# Side Chains at the Interface Between a Minibinder and an HTH ArsR-Type Domain

## Two sequences and one site

The target was an HTH arsR-type domain-containing protein: MKLATEEFDRISKALADPQRREILQKLVAKRMNCSDVHAMFNVSQPTVSHHLKELAIAGILDKEKQGQFCFYQVKAEVLSAYVTELQRRLGLEPLAVVPTLSRARTRV

The binder was a 68-residue minibinder, and it began as: SNLYELLQIIYDVFYILMKKGGGGKAELKAFMAEVIASAEKAAKEKSDEGLTKDLKKFLSDLADYLKN

In silico complex, binder last:
């Protein structure tokens, strides 16, 4: 899958903040409900909520509600596409260990 | 410092993918070696001491990053 320039730029901006990358690292280790996310980070709740919103707007996170509970999940396919585009821009071959969900393009 | 921060972003994203996809430290190390080699080529072509310093610092820190 190949990202459009605008999509790449939005993801890059979201990932520029080290606190947002730390949030992603912890979320990928296990699926978390919203109360777990708040308890895990040593910053104010509005700051965590802001970071989660920025990650969701960039398409990196999904937020799912089930009754009174909400859950966050990292969209690995978006991050994989981002790494593939980074590799292309750097002139690197895609590594076999980087998960890719599918090639997104239909060929003529 | 901008290159060091970019290298940290690249490391963190691949680390996240490794954890999600079941990859290991050897794959992460191999990927970062390729990224660093590409950056070294660009820094040499530009004779940029700041880029070279950032690359050396990240290389020295990489072993600690891989302990996670």
């Amino acid at each position: 899958m190949k990202l459009a320039t605008e999509e790449f730029d939005r993801i890059s901006k979201a990932l520029a903040d080290p606190q947002r990358r730390e949030i992603l690292q912890k979320l990928v280790a296990k699926r978390m409900n919203c109360s777990d996310v708040h308890a895990m980070f040593n910053v104010s709740q509005p700051t965590v909520s802001h970071h989660l919103k920025e990650l969701a707007i960039a398409g990196i996170l999904d937020k799912e509600k089930q009754g009174q509970f909400c859950f966050y999940q990292v969209k690995a396919e978006v991050l994989s596409a981002y790494v593939t585009e980074l590799q292309r821009r750097l002139g690197l071959e895609p590594l076999a260990v980087v998960p890719t969900l599918s090639r997104a393009r239909t060929r003529v | 410092s901008n290159l060091y921060e970019l290298l940290q972003i690249i490391y963190d994203v691949f680390y996240i993918l490794m954890k999600k996809g079941g990859g290991g430290k050897a794959e992460l190390k191999a990927f970062m070696a390729e990224v660093i080699a590409s950056a070294e080529k660009a820094a040499k072509e530009k004779s940029d001491e700041g880029l070279t310093k950032d690359l050396k610092k990240f290389l020295s820190d990489l072993a600690d990053y891989l302990k996670n």

Everything that follows, shapes and rankings alike, came out of a structure prediction model; nobody has tested any of it at the bench.

The site was mostly greasy. Helices of the target supplied Leu15, Leu24, Val28, Leu79, Val83 and Leu86, with Arg21 and Gln25 as a polar patch beside them. A loop added Leu92, Leu95, Val98 and Pro99. The binder met this surface with two helices. Its first placed Ile10, Val13, Phe14, Ile16 and Leu17 against the greasy residues, while Asp12 paired with the target's Arg21. Its second brought Phe31, Glu34 and Ser38 towards the loop.

Each step changed one or two binder residues in the best design so far, and a change was carried forward only if the result ranked higher.

## The middle of the first helix

Step 1 was p.Tyr15Arg/p.Leu17Thr. It was predicted to bind far more weakly than the starting design, which stayed the best. Tyr15 had rested on the target's Gln25, and Leu17 had been buried among Ala76, Leu79, Ser80, Val83 and Pro99. With both changed, the model no longer settled on a reliable placement. Threonine is more polar than leucine, which probably suited that greasy pocket poorly, but the pair was never separated.

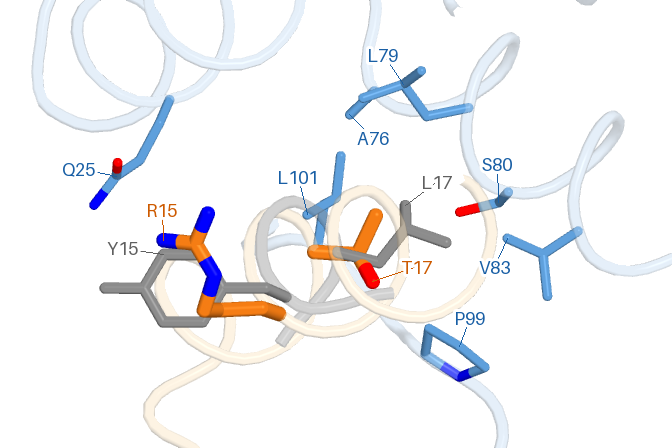
Close-up of p.Leu17Thr and p.Tyr15Arg, old side chains gray and new ones orange, with target residues including Gln25, Leu79 and Val83 in blue. The close-ups each come from a single predicted structure, whose polar contacts are dashed; the description keeps to bonds found in a majority of the models.

Step 2 was p.Ile16Leu/p.Glu27Asp. Again the predicted binding was far weaker, and the starting design remained the best. Ile16 had sat among the target's Leu24, Gln25, Val28 and Leu79, whereas Glu27 had no steady contact with the target. No trustworthy pose survived. Isoleucine and leucine are equal in size but branch differently, so shape may have mattered at position 16, though Asp27 came along too.

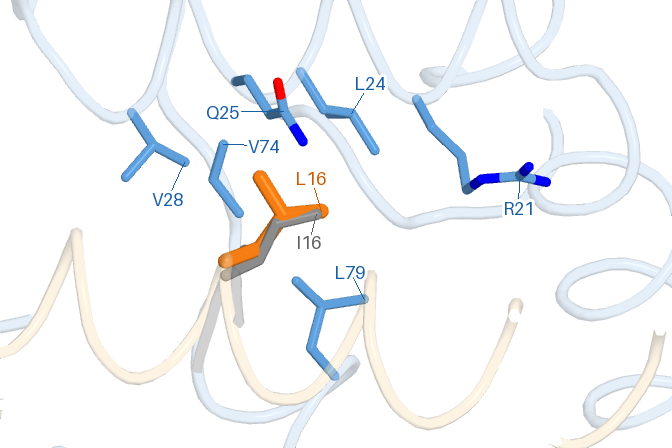
Close-up of p.Ile16Leu with target residues including Leu24, Gln25, Val28 and Leu79.

## The start of the first helix and its partners

Step 3 was p.Leu6Asp/p.Gln8Ser. The modelled interaction got stronger, and this became the best design so far. Leu6 had made no steady contact with the target; Asp6 rested against Leu90. Gln8 had only grazed Arg21, and Ser8 touched nothing consistently. Elsewhere, Ile9 gained Leu15, Ile10 gained Val83 and Phe31 gained Val97, while Val13 lost Leu15 and Phe14 lost Val98. Leu6 had been a greasy residue with no steady partner, so a polar one may have cost little there. The contacts don't say which mutation helped.

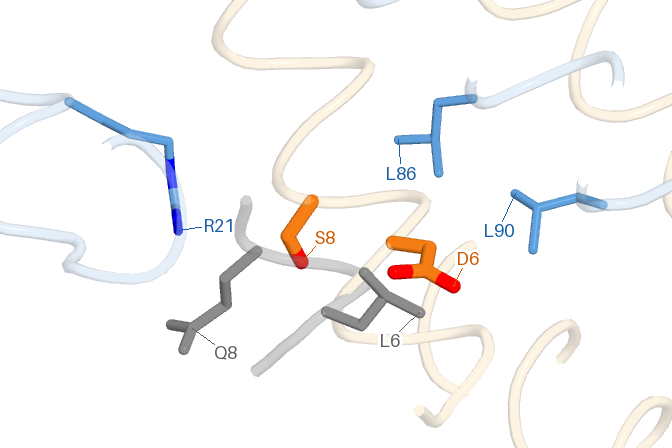
Close-up of p.Leu6Asp and p.Gln8Ser with the target's Arg21, Leu86 and Leu90.

Step 4 was p.Asp6Ser/p.Ala42Pro. It was predicted to bind far more weakly than the best design so far, so Asp6 and Ala42 stayed. Asp6 had lain on the target's Leu90, and Ala42, in the second helix, had lightly brushed Gly91 and Leu92. The model could not place the new version dependably. Proline tends to disrupt a helix, which may have contributed, but the loss of Asp6 was mixed in.

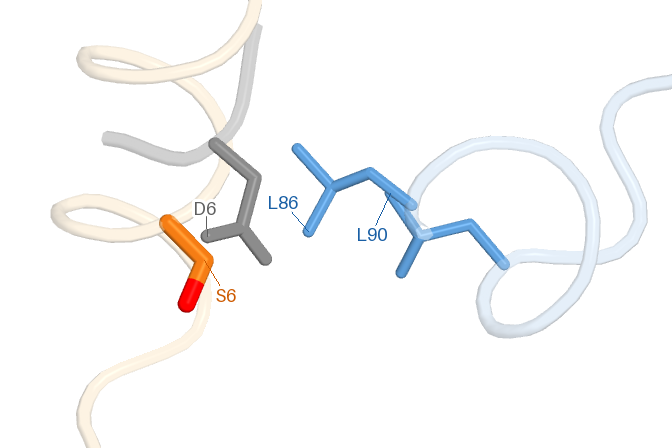
Close-up of p.Asp6Ser with the target's Leu86 and Leu90.

Step 5 was p.Ile9Phe/p.Phe31Leu. The modelled interaction became much weaker, and the best design so far was kept. Ile9 had touched the target's Leu15 and Arg21; Phe31, on the second helix, had covered Leu95 and Val97. Neither replacement ended up in a dependable pose. One residue grew and the other lost its aromatic ring, so a mismatch of size at either place is plausible.

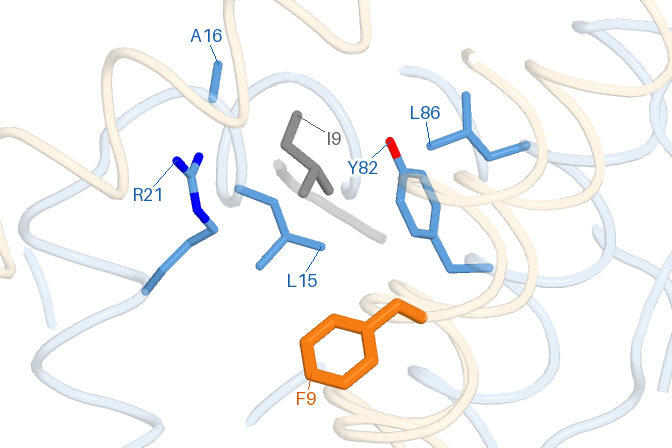
Close-up of p.Ile9Phe, the variant laid onto the earlier design's pose, with target residues including Leu15, Arg21 and Leu86.

Step 6 was p.Phe14Thr/p.Ala39Lys. This one was predicted to bind more weakly, though the drop was not among the largest, and it was not carried forward. Phe14 had packed against the target's Val83, which Thr14 merely grazed. Lys39 did better than Ala39 locally: its side chain hydrogen-bonded to the backbone of Leu90 and lay along Leu92. Yet Ile9 lost Leu15, Ile10 lost Val83 and Ser38 lost Leu92. Giving up a large aromatic side chain for a small polar one may have outweighed the lysine's gains.

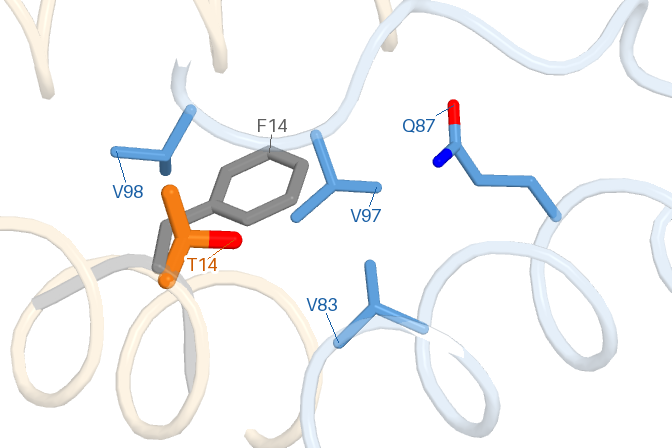
Close-up of p.Phe14Thr with the target's Val83, Gln87, Val97 and Val98.

Step 7 was p.Asp6Ser/p.Ile16Leu, two mutations already seen, now together. Predicted binding fell a long way, and the best design so far held its place. Before the change, Asp6 had rested on the target's Leu90 and Ile16 had filled the space among Leu24, Gln25, Val28 and Leu79. Afterwards there was no pose worth reading. Serine lacks aspartate's charge, and leucine has a different shape from isoleucine; either could have hurt, and this step cannot tell them apart.

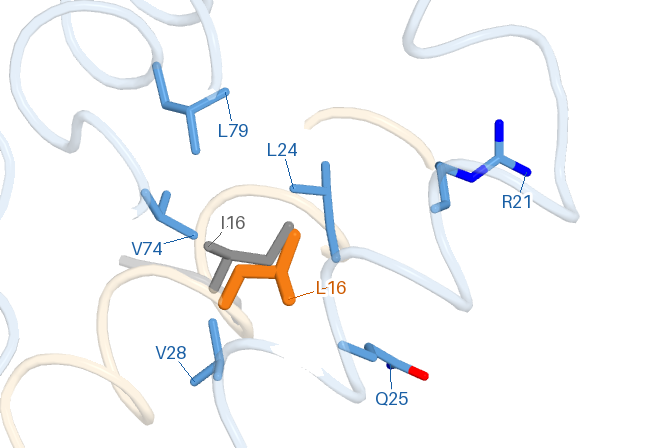
Close-up of p.Ile16Leu with target residues including Leu24, Val28 and Leu79.

## The end of the first helix

Step 8 was p.Gly21Ala, on its own. It was predicted to bind more tightly and became the best design so far. The contacts explain little: Gly21 had grazed the target's Thr100 and Ser102, and Ala21 grazed Val98 instead. Phe31 also picked up Ala96. Alanine's small nonpolar side chain may simply have suited the neighbourhood of Val98, but that is a modest reason for a clear improvement.

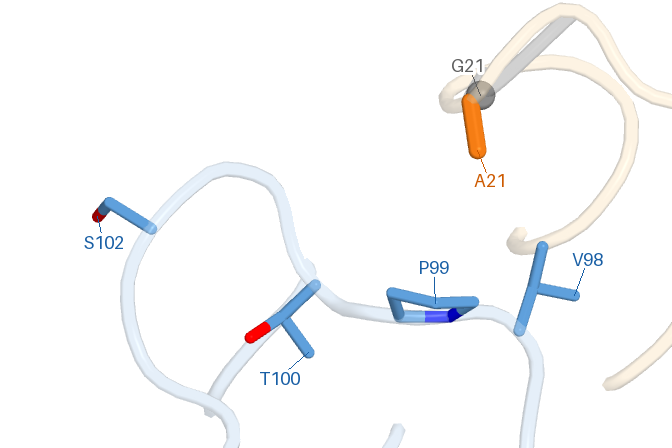
Close-up of p.Gly21Ala with the target's Val98, Pro99, Thr100 and Ser102.

Step 9 was p.Val13Thr/p.Leu17Val. The modelled interaction got far weaker, so Val13 and Leu17 remained. Thr13 kept Val13's contacts with the target's Leu79 and Val83. Val17 held on to Leu79 and Ser80 but lost Ala76 and Val97, and Phe31 let go of Ala96 and Val97. Threonine is close to valine in size but carries a polar hydroxyl, a likely poor match for greasy neighbours. The shorter Val17 may have added to the loss.

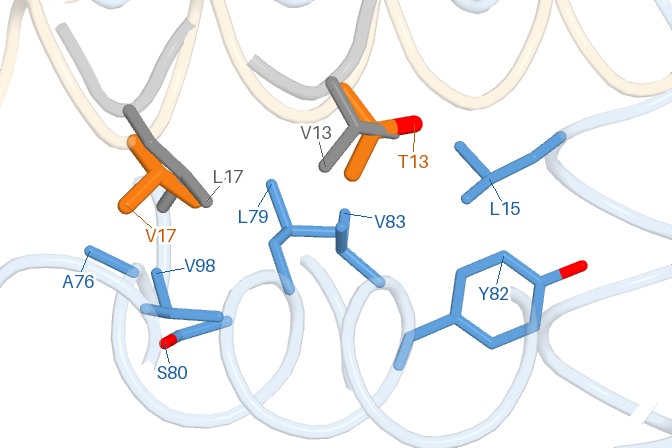
Close-up of p.Leu17Val and p.Val13Thr with target residues including Ala76, Leu79, Ser80 and Val83.

## The loop side and the polar patch

Step 10 was p.Ala39Ile. Predicted binding weakened, and the best design so far stood. Both Ala39 and Ile39 only skimmed the target's Leu92, so the extra bulk bought no firm contact of its own. Leu3 gained Leu90, Asp6 gained Leu86 and Val35 gained Leu95, while Ser38 lost Leu92. On contacts alone this might have looked like a gain; perhaps the larger side chain was simply awkward there.

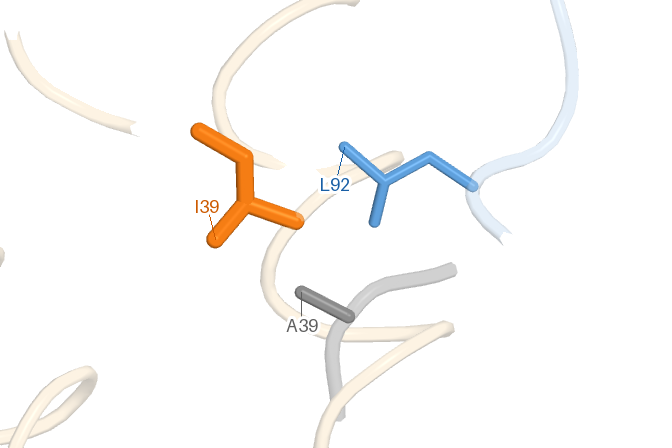
Close-up of p.Ala39Ile with the target's Leu92.

Step 11 was p.Lys20Ala. It, too, was predicted to bind more weakly and was set aside. The side chain of Lys20 had hydrogen-bonded to the backbone of the target's Val74 and packed against Ala76. Ala20 managed only a light touch on Val28, and Phe31 lost Ala96. Alanine is too short and too nonpolar to replace what lysine did, which probably accounts for the drop.

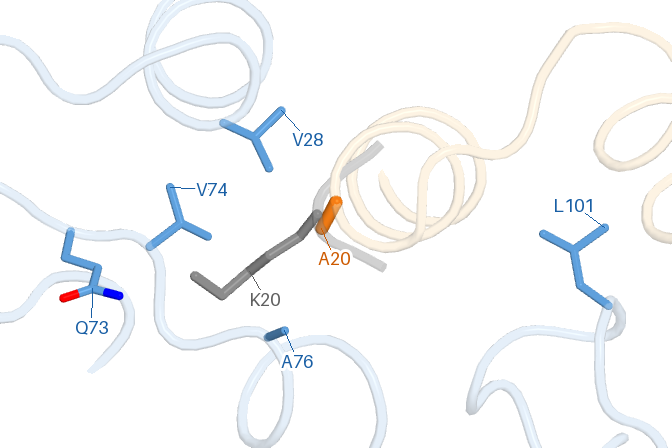
Close-up of p.Lys20Ala with target residues including Val28, Val74 and Ala76.

Step 12 was p.Leu17Val/p.Glu34Lys. Here the modelled interaction weakened greatly, and neither mutation was kept. Val17 retained the target's Leu79 and Val97 but lost Ala76 and Ser80. Lys34 stayed against Leu95, just as Glu34 had. Ala21 gained Pro99, and Phe31 lost Ala96. Reversing the charge at position 34 may have been unfavourable, but these contacts don't account for so large a fall.

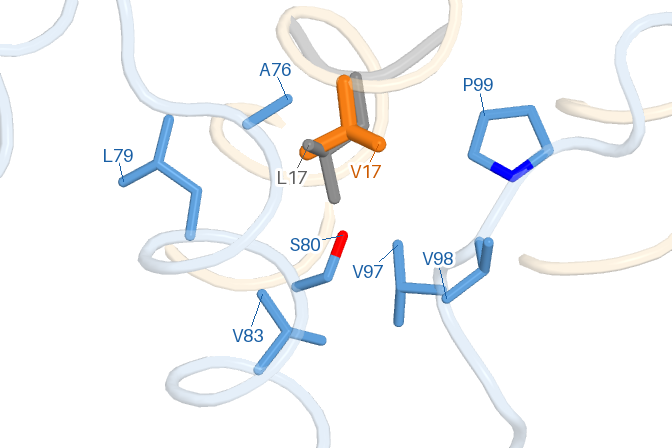
Close-up of p.Leu17Val with target residues including Ala76, Leu79, Ser80 and Val97.

Step 13 was p.Asp12Glu. The variant was predicted to bind more weakly, and Asp12 stayed. Glu12 still formed the salt bridge with the target's Arg21, but the hydrogen bond to Gln25 was gone. Leu3 gained Leu90, Asp6 gained Leu86 and Lys20 gained Val74, none of which rescued the ranking. The charge was the same and the side chain longer, so length is the likely culprit.

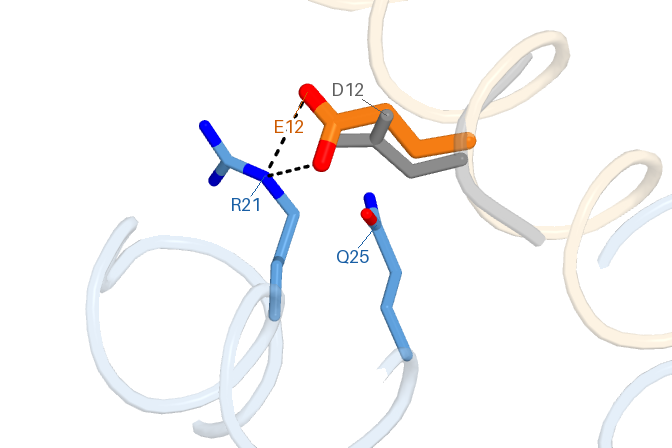
Close-up of p.Asp12Glu with the target's Arg21 and Gln25.

## Between the first helix and the second

Step 14 was p.Leu17Val/p.Ala42Lys. It was predicted to bind more tightly and became the best design so far. Val17 kept only the target's Leu79, a thinner set of contacts than Leu17 had made. Ala42 had barely reached Gly91 and Leu92, whereas the side chain of Lys42 hydrogen-bonded to the backbone of Leu90 and packed on that residue. Ile9 gained Leu86, and Phe31 gained Val83. The long, polar lysine is the more likely source of the benefit, though it was not tested alone.

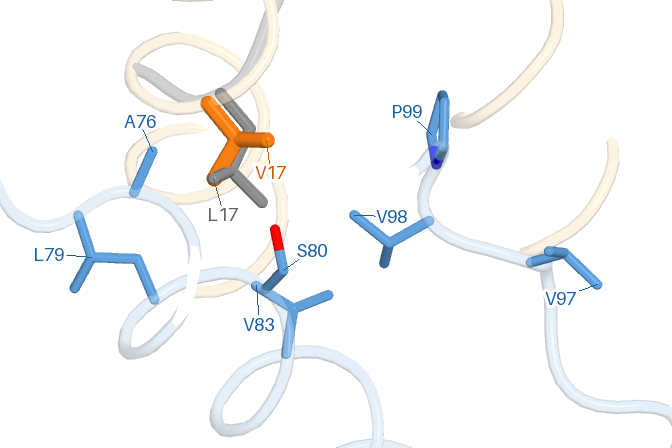
Close-up of p.Leu17Val with target residues including Ala76, Leu79, Val83 and Val97.

Step 15 was p.Val35Leu. Predicted binding became much weaker, and the best design so far was retained. Val35 had lightly touched the target's Gln87, Leu92 and Ala96; Leu35 packed firmly on Leu92 and Leu95. But the whole pose shifted. Val13 gained Leu15 and Tyr82 while losing Leu79, Phe14 gained Val83, Asp6 lost Leu90 and Ile9 lost Leu86. The larger side chain may have needed more room than the original arrangement offered.

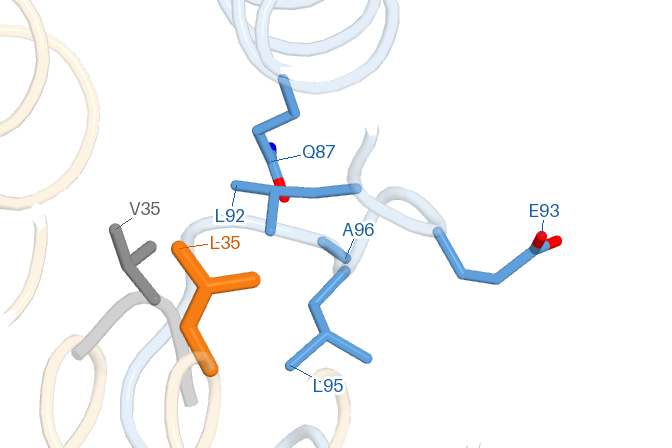
Close-up of p.Val35Leu with target residues including Gln87, Leu92, Leu95 and Ala96.

Step 16 was p.Val13Thr/p.Phe31Arg. The modelled interaction got weaker, so both original residues stayed. Phe31 had packed against the target's Val83, Ala96, Val97 and Val98; Arg31 only skimmed Ala96 and Leu101. Thr13 again kept Leu79 and Val83. Ile10 and Phe14 each gained Val83, and Asp12 gained a hydrogen bond to Gln25, but Ile9 lost Leu86, Phe14 lost Pro99 and Glu34 lost Ala96. A charged side chain probably suited that greasy patch less well than an aromatic ring.

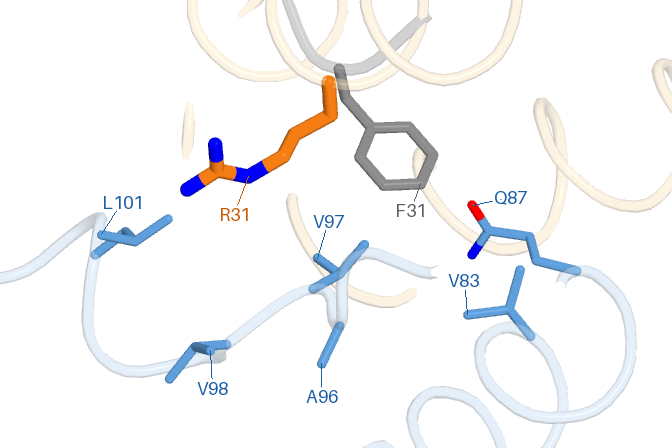
Close-up of p.Phe31Arg with target residues including Val83, Ala96, Val97 and Val98.

## The design that came out on top

The best design overall was the one from step 14, carrying p.Leu6Asp/p.Gln8Ser/p.Leu17Val/p.Gly21Ala/p.Ala42Lys relative to the start. It was predicted to bind far more tightly than the starting design, in a pose the model held with confidence: SNLYEDLSIIYDVFYIVMKKAGGGKAELKAFMAEVIASAEKKAKEKSDEGLTKDLKKFLSDLADYLKN

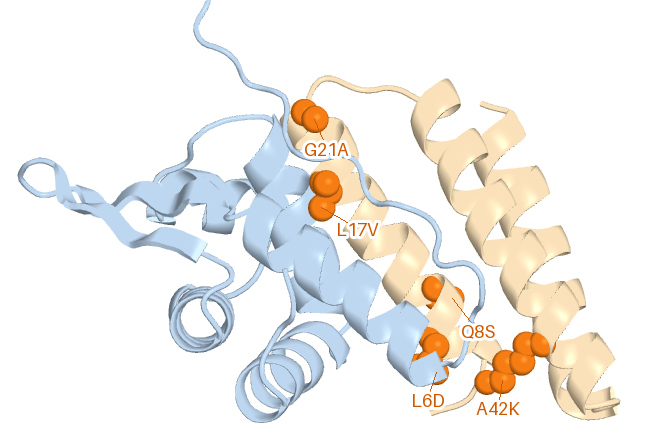
The whole final complex, target pale blue and binder pale orange, with the side chains that differ from the start as orange spheres.

## What this target wants from a binder

The predictions favored a greasy core on the first helix. Ile16 belonged among the target's Leu24, Val28 and Leu79; leucine there accompanied two large losses, each with a partner mutation. Val13 faced Leu79 and Val83, and threonine did poorly in both pairs that included it. Phe14 looked worth keeping for its aromatic bulk. Position 17 needed a nonpolar side chain, but its ideal size stayed open: valine appeared in two losing pairs and one winning pair.

Around that core, polar residues had specific jobs. Asp12 paired with Arg21, and the longer glutamate was disfavored. Lys20 reached the strand at Val74 and Ala76, and trimming it to alanine cost predicted strength. Asp6, near Leu90, arrived in a winning pair, while serine there featured in two losing ones.

On the second helix, the predictions favored phenylalanine at 31, against Val83 and the loop from Ala96 to Val98; leucine and arginine both fared worse, always with company. Lysine at 42 appeared to help by reaching the backbone of Leu90.

What to avoid is extra bulk where space seems limited: isoleucine at 39 and leucine at 35 each lowered the ranking alone. Proline at 42 and lysine at 34 are also doubtful, though neither was tried by itself. Finally, a small change can count, as alanine at 21 did, even when the contacts barely show why.